# Minibinder variants against regulator of ribonuclease activity B

The target is regulator of ribonuclease activity B, from Pseudomonadota.

Target sequence: MNDDKQAIREINAVSSGDEVHVILHYLYVPSNEVANQISKDLKQRGFQVEERLGADCENWLVLAKHNAVPTEELIASVRQSLEEMMDSVGGEYDGWEAEMPDRDGNPPRLQ

Starting binder: SDLESDYYFFAYYLKNPPVYPRIDEEDVERARELIRRLEEARTEEEREEVLLELAILREIIHRKYRRR

In silico complex, binder last:
Amino acid sequence: MNDDKQAIREINAVSSGDEVHVILHYLYVPSNEVANQISKDLKQRGFQVEERLGADCENWLVLAKHNAVPTEELIASVRQSLEEMMDSVGGEYDGWEAEMPDRDGNPPRLQ
Amino acid sequence: SDLESDYYFFAYYLKNPPVYPRIDEEDVERARELIRRLEEARTEEEREEVLLELAILREIIHRKYRRR
Repeated sequence: MNDDKQAIREINAVSSGDEVHVILHYLYVPSNEVANQISKDLKQRGFQVEERLGADCENWLVLAKHNAVPTEELIASVRQSLEEMMDSVGGEYDGWEAEMPDRDGNPPRLQ
Repeated sequence: SDLESDYYFFAYYLKNPPVYPRIDEEDVERARELIRRLEEARTEEEREEVLLELAILREIIHRKYRRR
């Protein structure tokens, strides 16, 4: 909880605080089958989703992306929703990151 | 395409390193090599392999610096 507030403060120090960022949420699940089901659910909720075997070669990464202003309220709401989803399937929510907003040649990526 | 998002992330970072978080020099050197390989790739198969390596590197870096 406090870690999210600090991360948001750091983002606001390098952006104007009202900018839309691409936000990535890292989800790990125990099987390809669960990853496929979670991916479909997340797409229906409006996320863009990438899924693959994670770097540990054991758990499956489901990477959920969306465009949003990373406010405390938004991040807390999304974290709660994703943690509940992970609890229901035995997975783990492994945090989030925000990309810098598109400026000088850094195009927005979620089309 | 979406497959190129990790490339743009690293290309931006190498040009405009943020004060925080600081990515380890070892990971920066790896990213530079992967970008070079991507730009020199001659087949779609080579390109896909390098893009996967970039995605894995980004995942590893995320784990090092999450919750800052």

All structures here are model-generated, and the effects on binding are predicted from them rather than measured.

## p.Asp2His and p.His62Ile

What follows from binder histidine at position 2 and isoleucine at 62, in helix 3?

The variant is less likely to bind, by the model, and is dropped. His62 lies against target Tyr26 and Trp96 and hydrogen-bonds to Glu97 and the Asp94 backbone. Isoleucine cannot form those side-chain bonds, which probably matters more than losing binder Asp2's marginal contact.

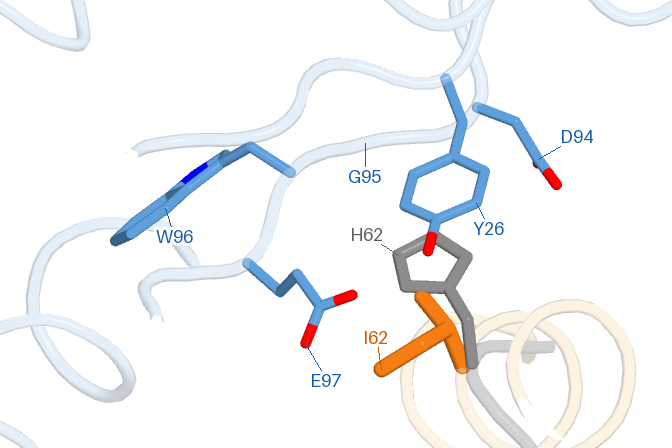
Binder p.His62Ile near target Tyr26, Asp94, Trp96 and Glu97, with the old side chain gray, the new one orange and target residues blue. Throughout, dashed lines are the polar contacts of just the one model drawn; the text goes by what most predictions agree on, which may be fewer bonds.

## p.Tyr8Phe and p.Arg68Leu

How do phenylalanine in helix 1 and a terminal leucine compare?

Predicted binding is about the same, so the starting design stays. Phe8 retains tyrosine's contact with target Arg109 and adds Pro107, suggesting the hydroxyl is dispensable here. Neither residue at binder position 68 engages the target.

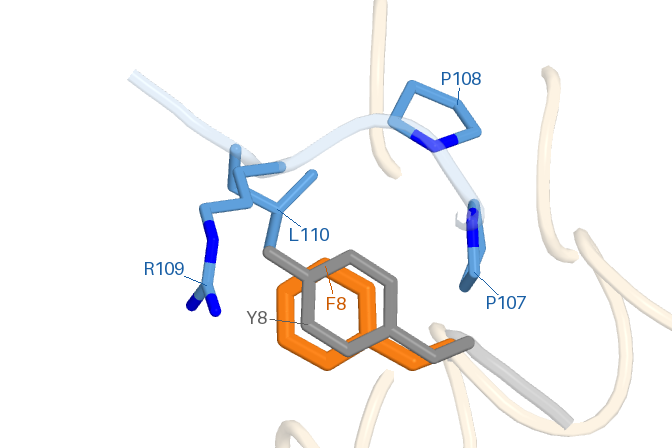
Binder p.Tyr8Phe beside target Pro107 and Arg109.

## p.Val19Glu and p.Ile35Val

What about a loop glutamate and a smaller side chain in helix 2?

The pair is computed to be neutral and is not kept. Neither valine at 19 nor either residue at 35 holds a target contact, and Glu19 only grazes target Val14.

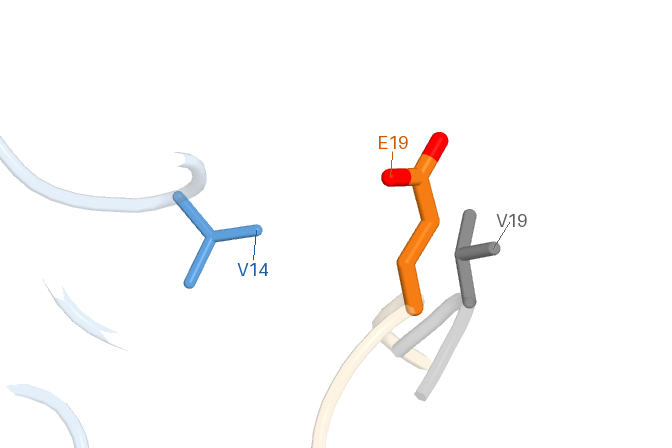
Binder p.Val19Glu near target Val14.

## p.Asp2Ser, p.Ser5Pro, p.Leu52Val and p.Arg66Lys

How does the binder respond to replacements near both ends and in helix 3?

It becomes a far poorer predicted binder, and they are discarded. Lys66 preserves the salt bridge to target Asp94, but Pro5 loses serine's hydrogen bond to target Lys65, Val52 no longer brushes target Arg52, and the binder moves. Proline may distort helix 1, though no replacement is isolated.

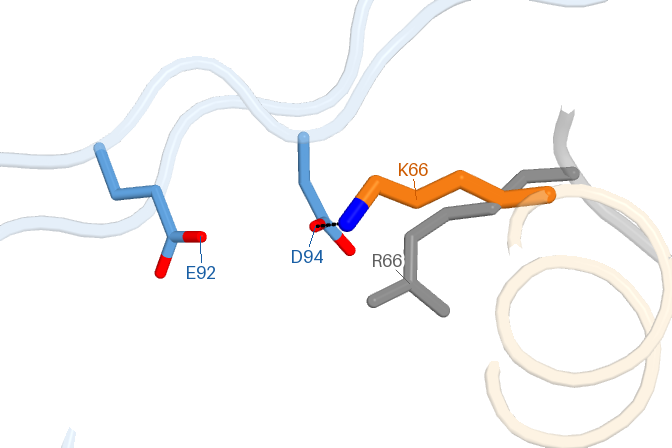
Binder p.Arg66Lys beside target Glu92 and Asp94.

## p.Tyr8Arg and p.His62Asp

What happens when two rings give way to charged side chains?

Binding is predicted to weaken greatly, and the starting design stays. The model cannot place this variant reliably. Plausibly, Asp62 is repelled by target Asp94 and Glu97, while Arg8 faces a like charge in target Arg109.

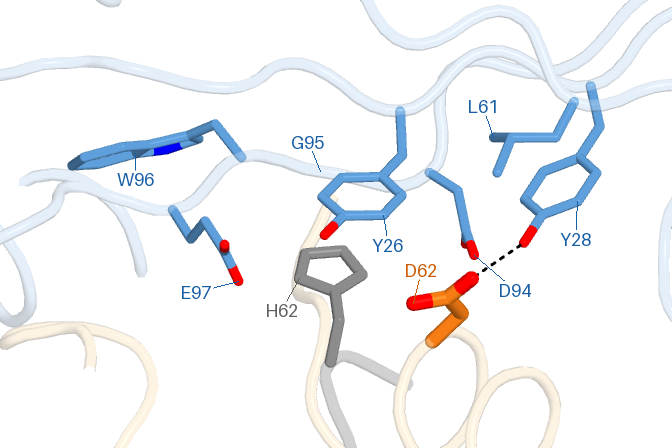
Binder p.His62Asp near target Tyr26, Asp94, Trp96 and Glu97.

## p.Ser5Leu and p.Val19Leu

What do leucines in helix 1 and the following loop do?

They are predicted to strengthen binding, giving the best design so far. Leu5 trades the hydrogen bond to target Lys65 for contact with Glu99, and Leu19 reaches target Val14. The binder resettles, bringing its Ile60 against target Ala55. Added nonpolar contact probably helps, though the leucines cannot be credited separately.

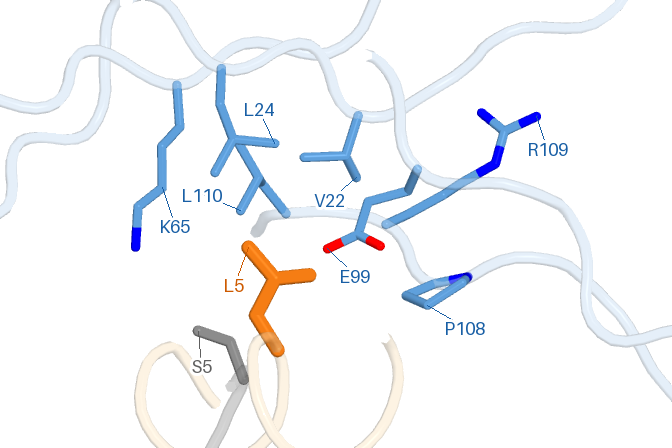
Binder p.Ser5Leu near target Leu24, Lys65, Glu99 and Pro108.

## p.Phe9Leu and p.Arg67Tyr

How does the leucine design fare with one ring removed and another added?

The change is computed to be unfavorable and is dropped. Tyr67 extends arginine's contact with target Asp3 to Gln6, Ala7 and Glu10, while Leu9 leaves target Glu99. But the binder shifts, separating its Tyr12 from target Met100 and its Ile60 from target Ala55, which may outweigh the gains.

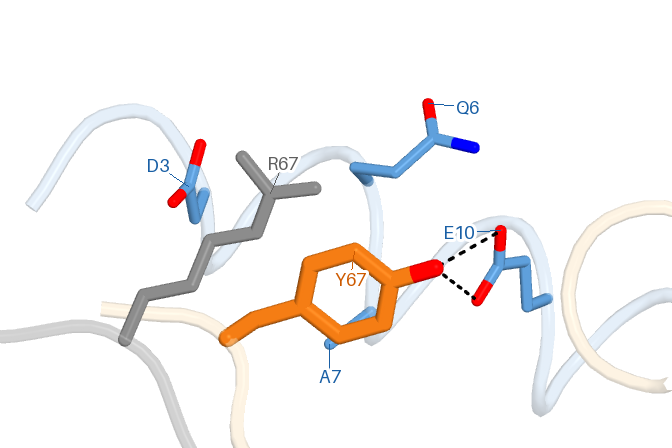
Binder p.Arg67Tyr beside target Asp3, Gln6, Ala7 and Glu10.

## p.Asp2Ser and p.Tyr20Phe

What is the effect of these two loop replacements?

The variant is about as likely to bind, by the model, and is not kept. Ser2 turns a glancing contact with target Lys65 into a hydrogen bond, and Phe20 skims target Met100, apparently to little effect.

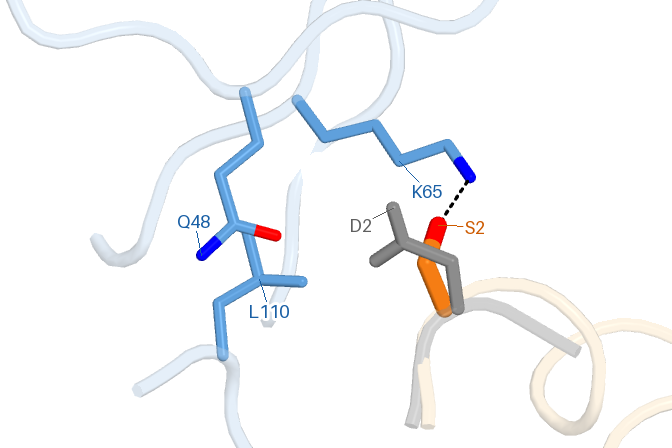
Binder p.Asp2Ser near target Gln48, Lys65 and Leu110.

## p.Phe9Arg and p.Glu59Ala

What if helix 1 gains a charge and helix 3 loses one?

This is a much poorer predicted binder and is discarded. Glu59 forms a salt bridge with target Arg52 and hydrogen-bonds to Tyr28 and the Ala55 backbone. Alanine loses all of these, and Arg9's new salt bridge to target Glu99 apparently cannot compensate.

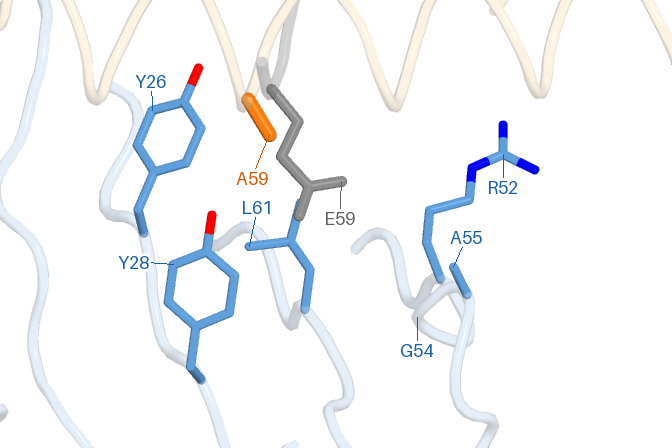
Binder p.Glu59Ala among target Tyr26, Tyr28, Arg52 and Ala55.

## p.Tyr12Gln, p.Ala55Leu, p.Arg58Phe and p.Arg67Met

How do glutamine in helix 1 and nonpolar replacements along helix 3 perform?

They are computed to be strongly unfavorable and are dropped. No dependable placement emerges. Phe58 cannot make arginine's salt bridges to target Glu97 and Glu99, and Leu55 may crowd the spot where the binder backbone bonds to target Arg52.

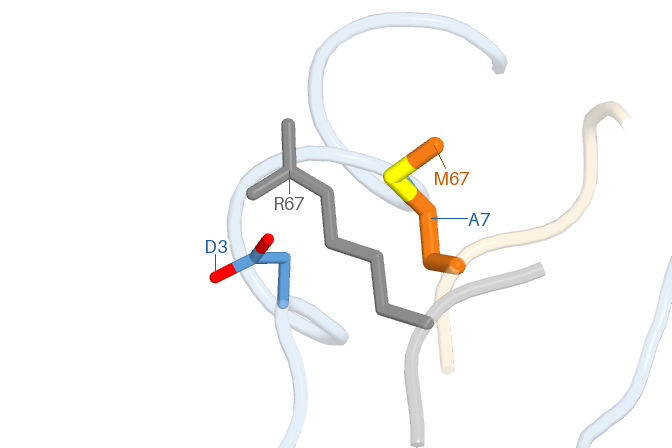
Binder p.Arg67Met near target Asp3 and Ala7, with the variant laid onto the earlier design's pose.

## p.Ala55Asp and p.Glu59Tyr

What comes of aspartate and tyrosine one turn apart in helix 3?

The variant is far less likely to bind, by the model, and is discarded. Its placement is uncertain. Tyrosine removes the charge that pairs with target Arg52, and both larger side chains may crowd this close-fitting patch.

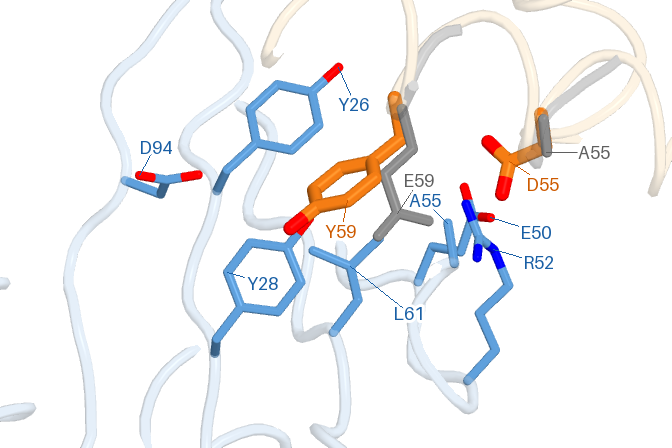
Binder p.Glu59Tyr and p.Ala55Asp near target Tyr28, Glu50 and Arg52, with the variant laid onto the earlier design's pose.

## p.Tyr12Asn and p.Arg67Leu

What results from asparagine in helix 1 and leucine at the end of helix 3?

A better predicted binder emerges and becomes the best design so far. Position 12 switches from target Met100 to Asp102, Leu67 gives up target Asp3, and binder Leu5 gains target Pro108. Helix 1 may fit this target loop better, but the contacts do not settle the cause.

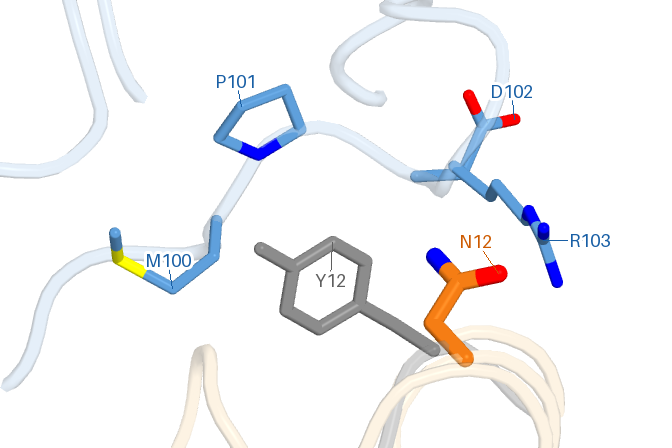
Binder p.Tyr12Asn beside target Met100 and Asp102.

## p.Arg66Ser and p.Leu67Arg

What does moving the arginine one position along do?

Predicted binding is essentially unchanged, and the pair is not kept. Ser66 hydrogen-bonds to target Asp94, while Arg67 takes over that salt bridge and adds target Glu92, so the exchange seems to balance.

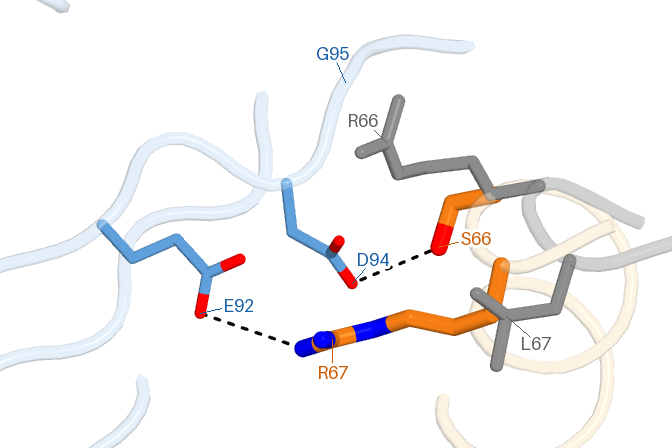
Binder p.Arg66Ser and p.Leu67Arg near target Glu92 and Asp94.

## p.Leu5Ala and p.Asp6Gly

How do smaller residues early in helix 1 fare?

They are predicted to weaken binding sharply and are dropped. Leu5 rests against target Leu24, Glu99 and Pro108, whereas alanine makes only faint contacts. Gly6 removes a like charge near target Glu50 but may loosen the helix.

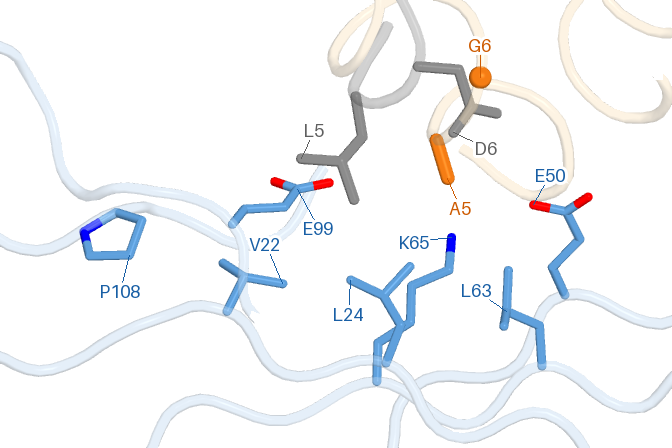
Binder p.Leu5Ala and p.Asp6Gly near target Leu24, Glu50, Glu99 and Pro108.

## p.Asn12Tyr, p.Tyr20Phe, p.Arg63Asn and p.Arg66Gly

What happens when Tyr12 returns, Phe20 comes in and two arginines go?

The combination is computed to be highly unfavorable and is discarded. The model finds no convincing arrangement. Tyr12 and Phe20 were tolerated earlier, so suspicion falls on Asn63 and Gly66, which may destabilize helix 3; glycine also has no side chain to offer target Asp94.

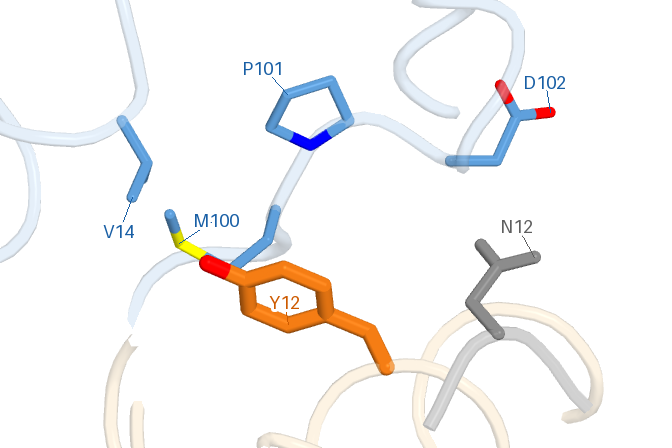
Binder p.Asn12Tyr near target Met100 and Asp102, with the variant laid onto the earlier design's pose.

## p.Phe9Tyr, p.Arg58His, p.Glu59Gln and p.Arg63Phe

What about tyrosine in helix 1 with less charge on helix 3?

The variant is much less likely to bind, by the model, and is dropped. His58 loses the salt bridges to target Glu97 and Glu99, and Gln59 loses the bonds to target Arg52 and Tyr28. The binder shifts, and new contacts, including Tyr9 with target Glu97 and Phe63 with target Tyr28, seem insufficient.

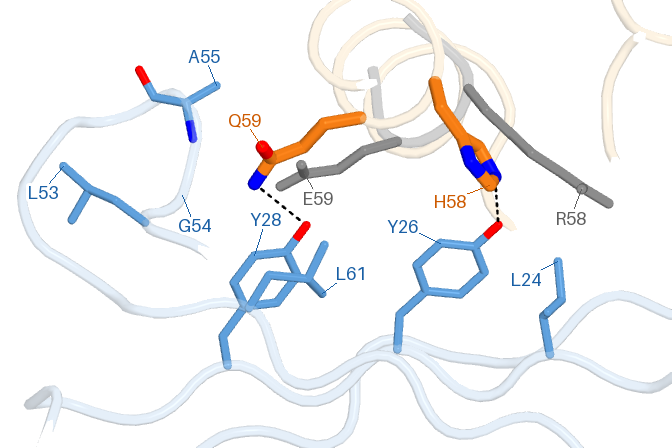
Binder p.Glu59Gln and p.Arg58His near target Tyr26, Tyr28, Ala55 and Leu61.

## p.Phe9Tyr, p.Tyr13Ala, p.Arg66Ser and p.Leu67Arg

How does the arginine move fare alongside these helix 1 replacements?

Together they are predicted to strengthen binding and are kept. Ser66 hydrogen-bonds to target Asp94, which Arg67 only brushes. That pair alone was neutral, pointing to Tyr9, Ala13 or the combination. Contacts do not explain the gain: Tyr9 merely skims target Glu97 and Glu99, and position 13 has no lasting contact before or after.

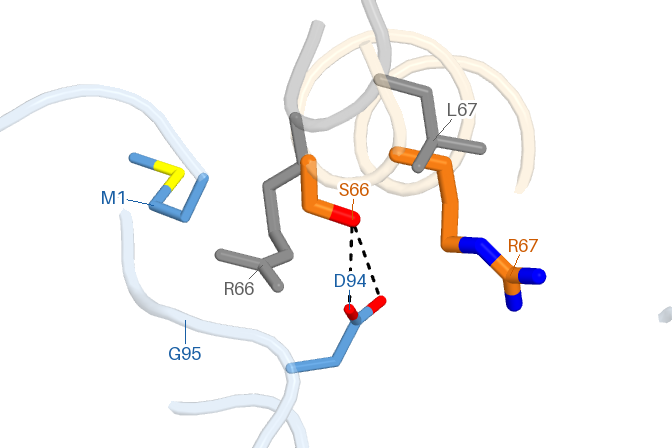
Binder p.Arg66Ser and p.Leu67Arg near target Asp94 and Gly95.

## The resulting design

The best design overall: SDLELDYYYFANALKNPPLYPRIDEEDVERARELIRRLEEARTEEEREEVLLELAILREIIHRKYSRR

It carries p.Ser5Leu, p.Phe9Tyr, p.Tyr12Asn, p.Tyr13Ala, p.Val19Leu and p.Arg66Ser. It is a far better predicted binder than the start, with a confidently modelled interface.

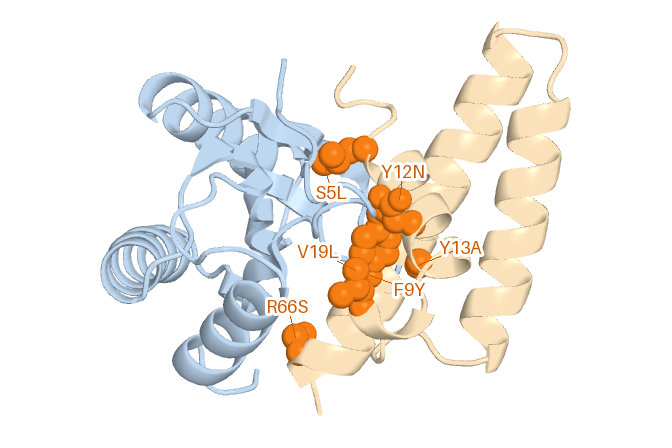
The final complex, with the target pale blue, the binder pale orange and side chains that differ from the start as orange spheres.

## What this target wants

The predictions favor a polar core on binder helix 3: positive Arg58 for target Glu97 and Glu99, negative Glu59 for target Arg52 and Tyr28, and His62 to rest on target Tyr26 and Trp96 while bonding to Asp94 and Glu97. Small Ala55 sits where the binder backbone meets target Arg52. Every variant altering these positions does worse, though always with other replacements present.

Around that core, the predictions favor binder leucines at 5 and 19, against target Pro108 and Val14, a ring at 8 along the target's terminal loop, and a hydrogen-bond donor at 66 for target Asp94. They argue against removing the core's charges, enlarging position 55, placing an acid at 62, or putting proline or glycine in the contacting helices.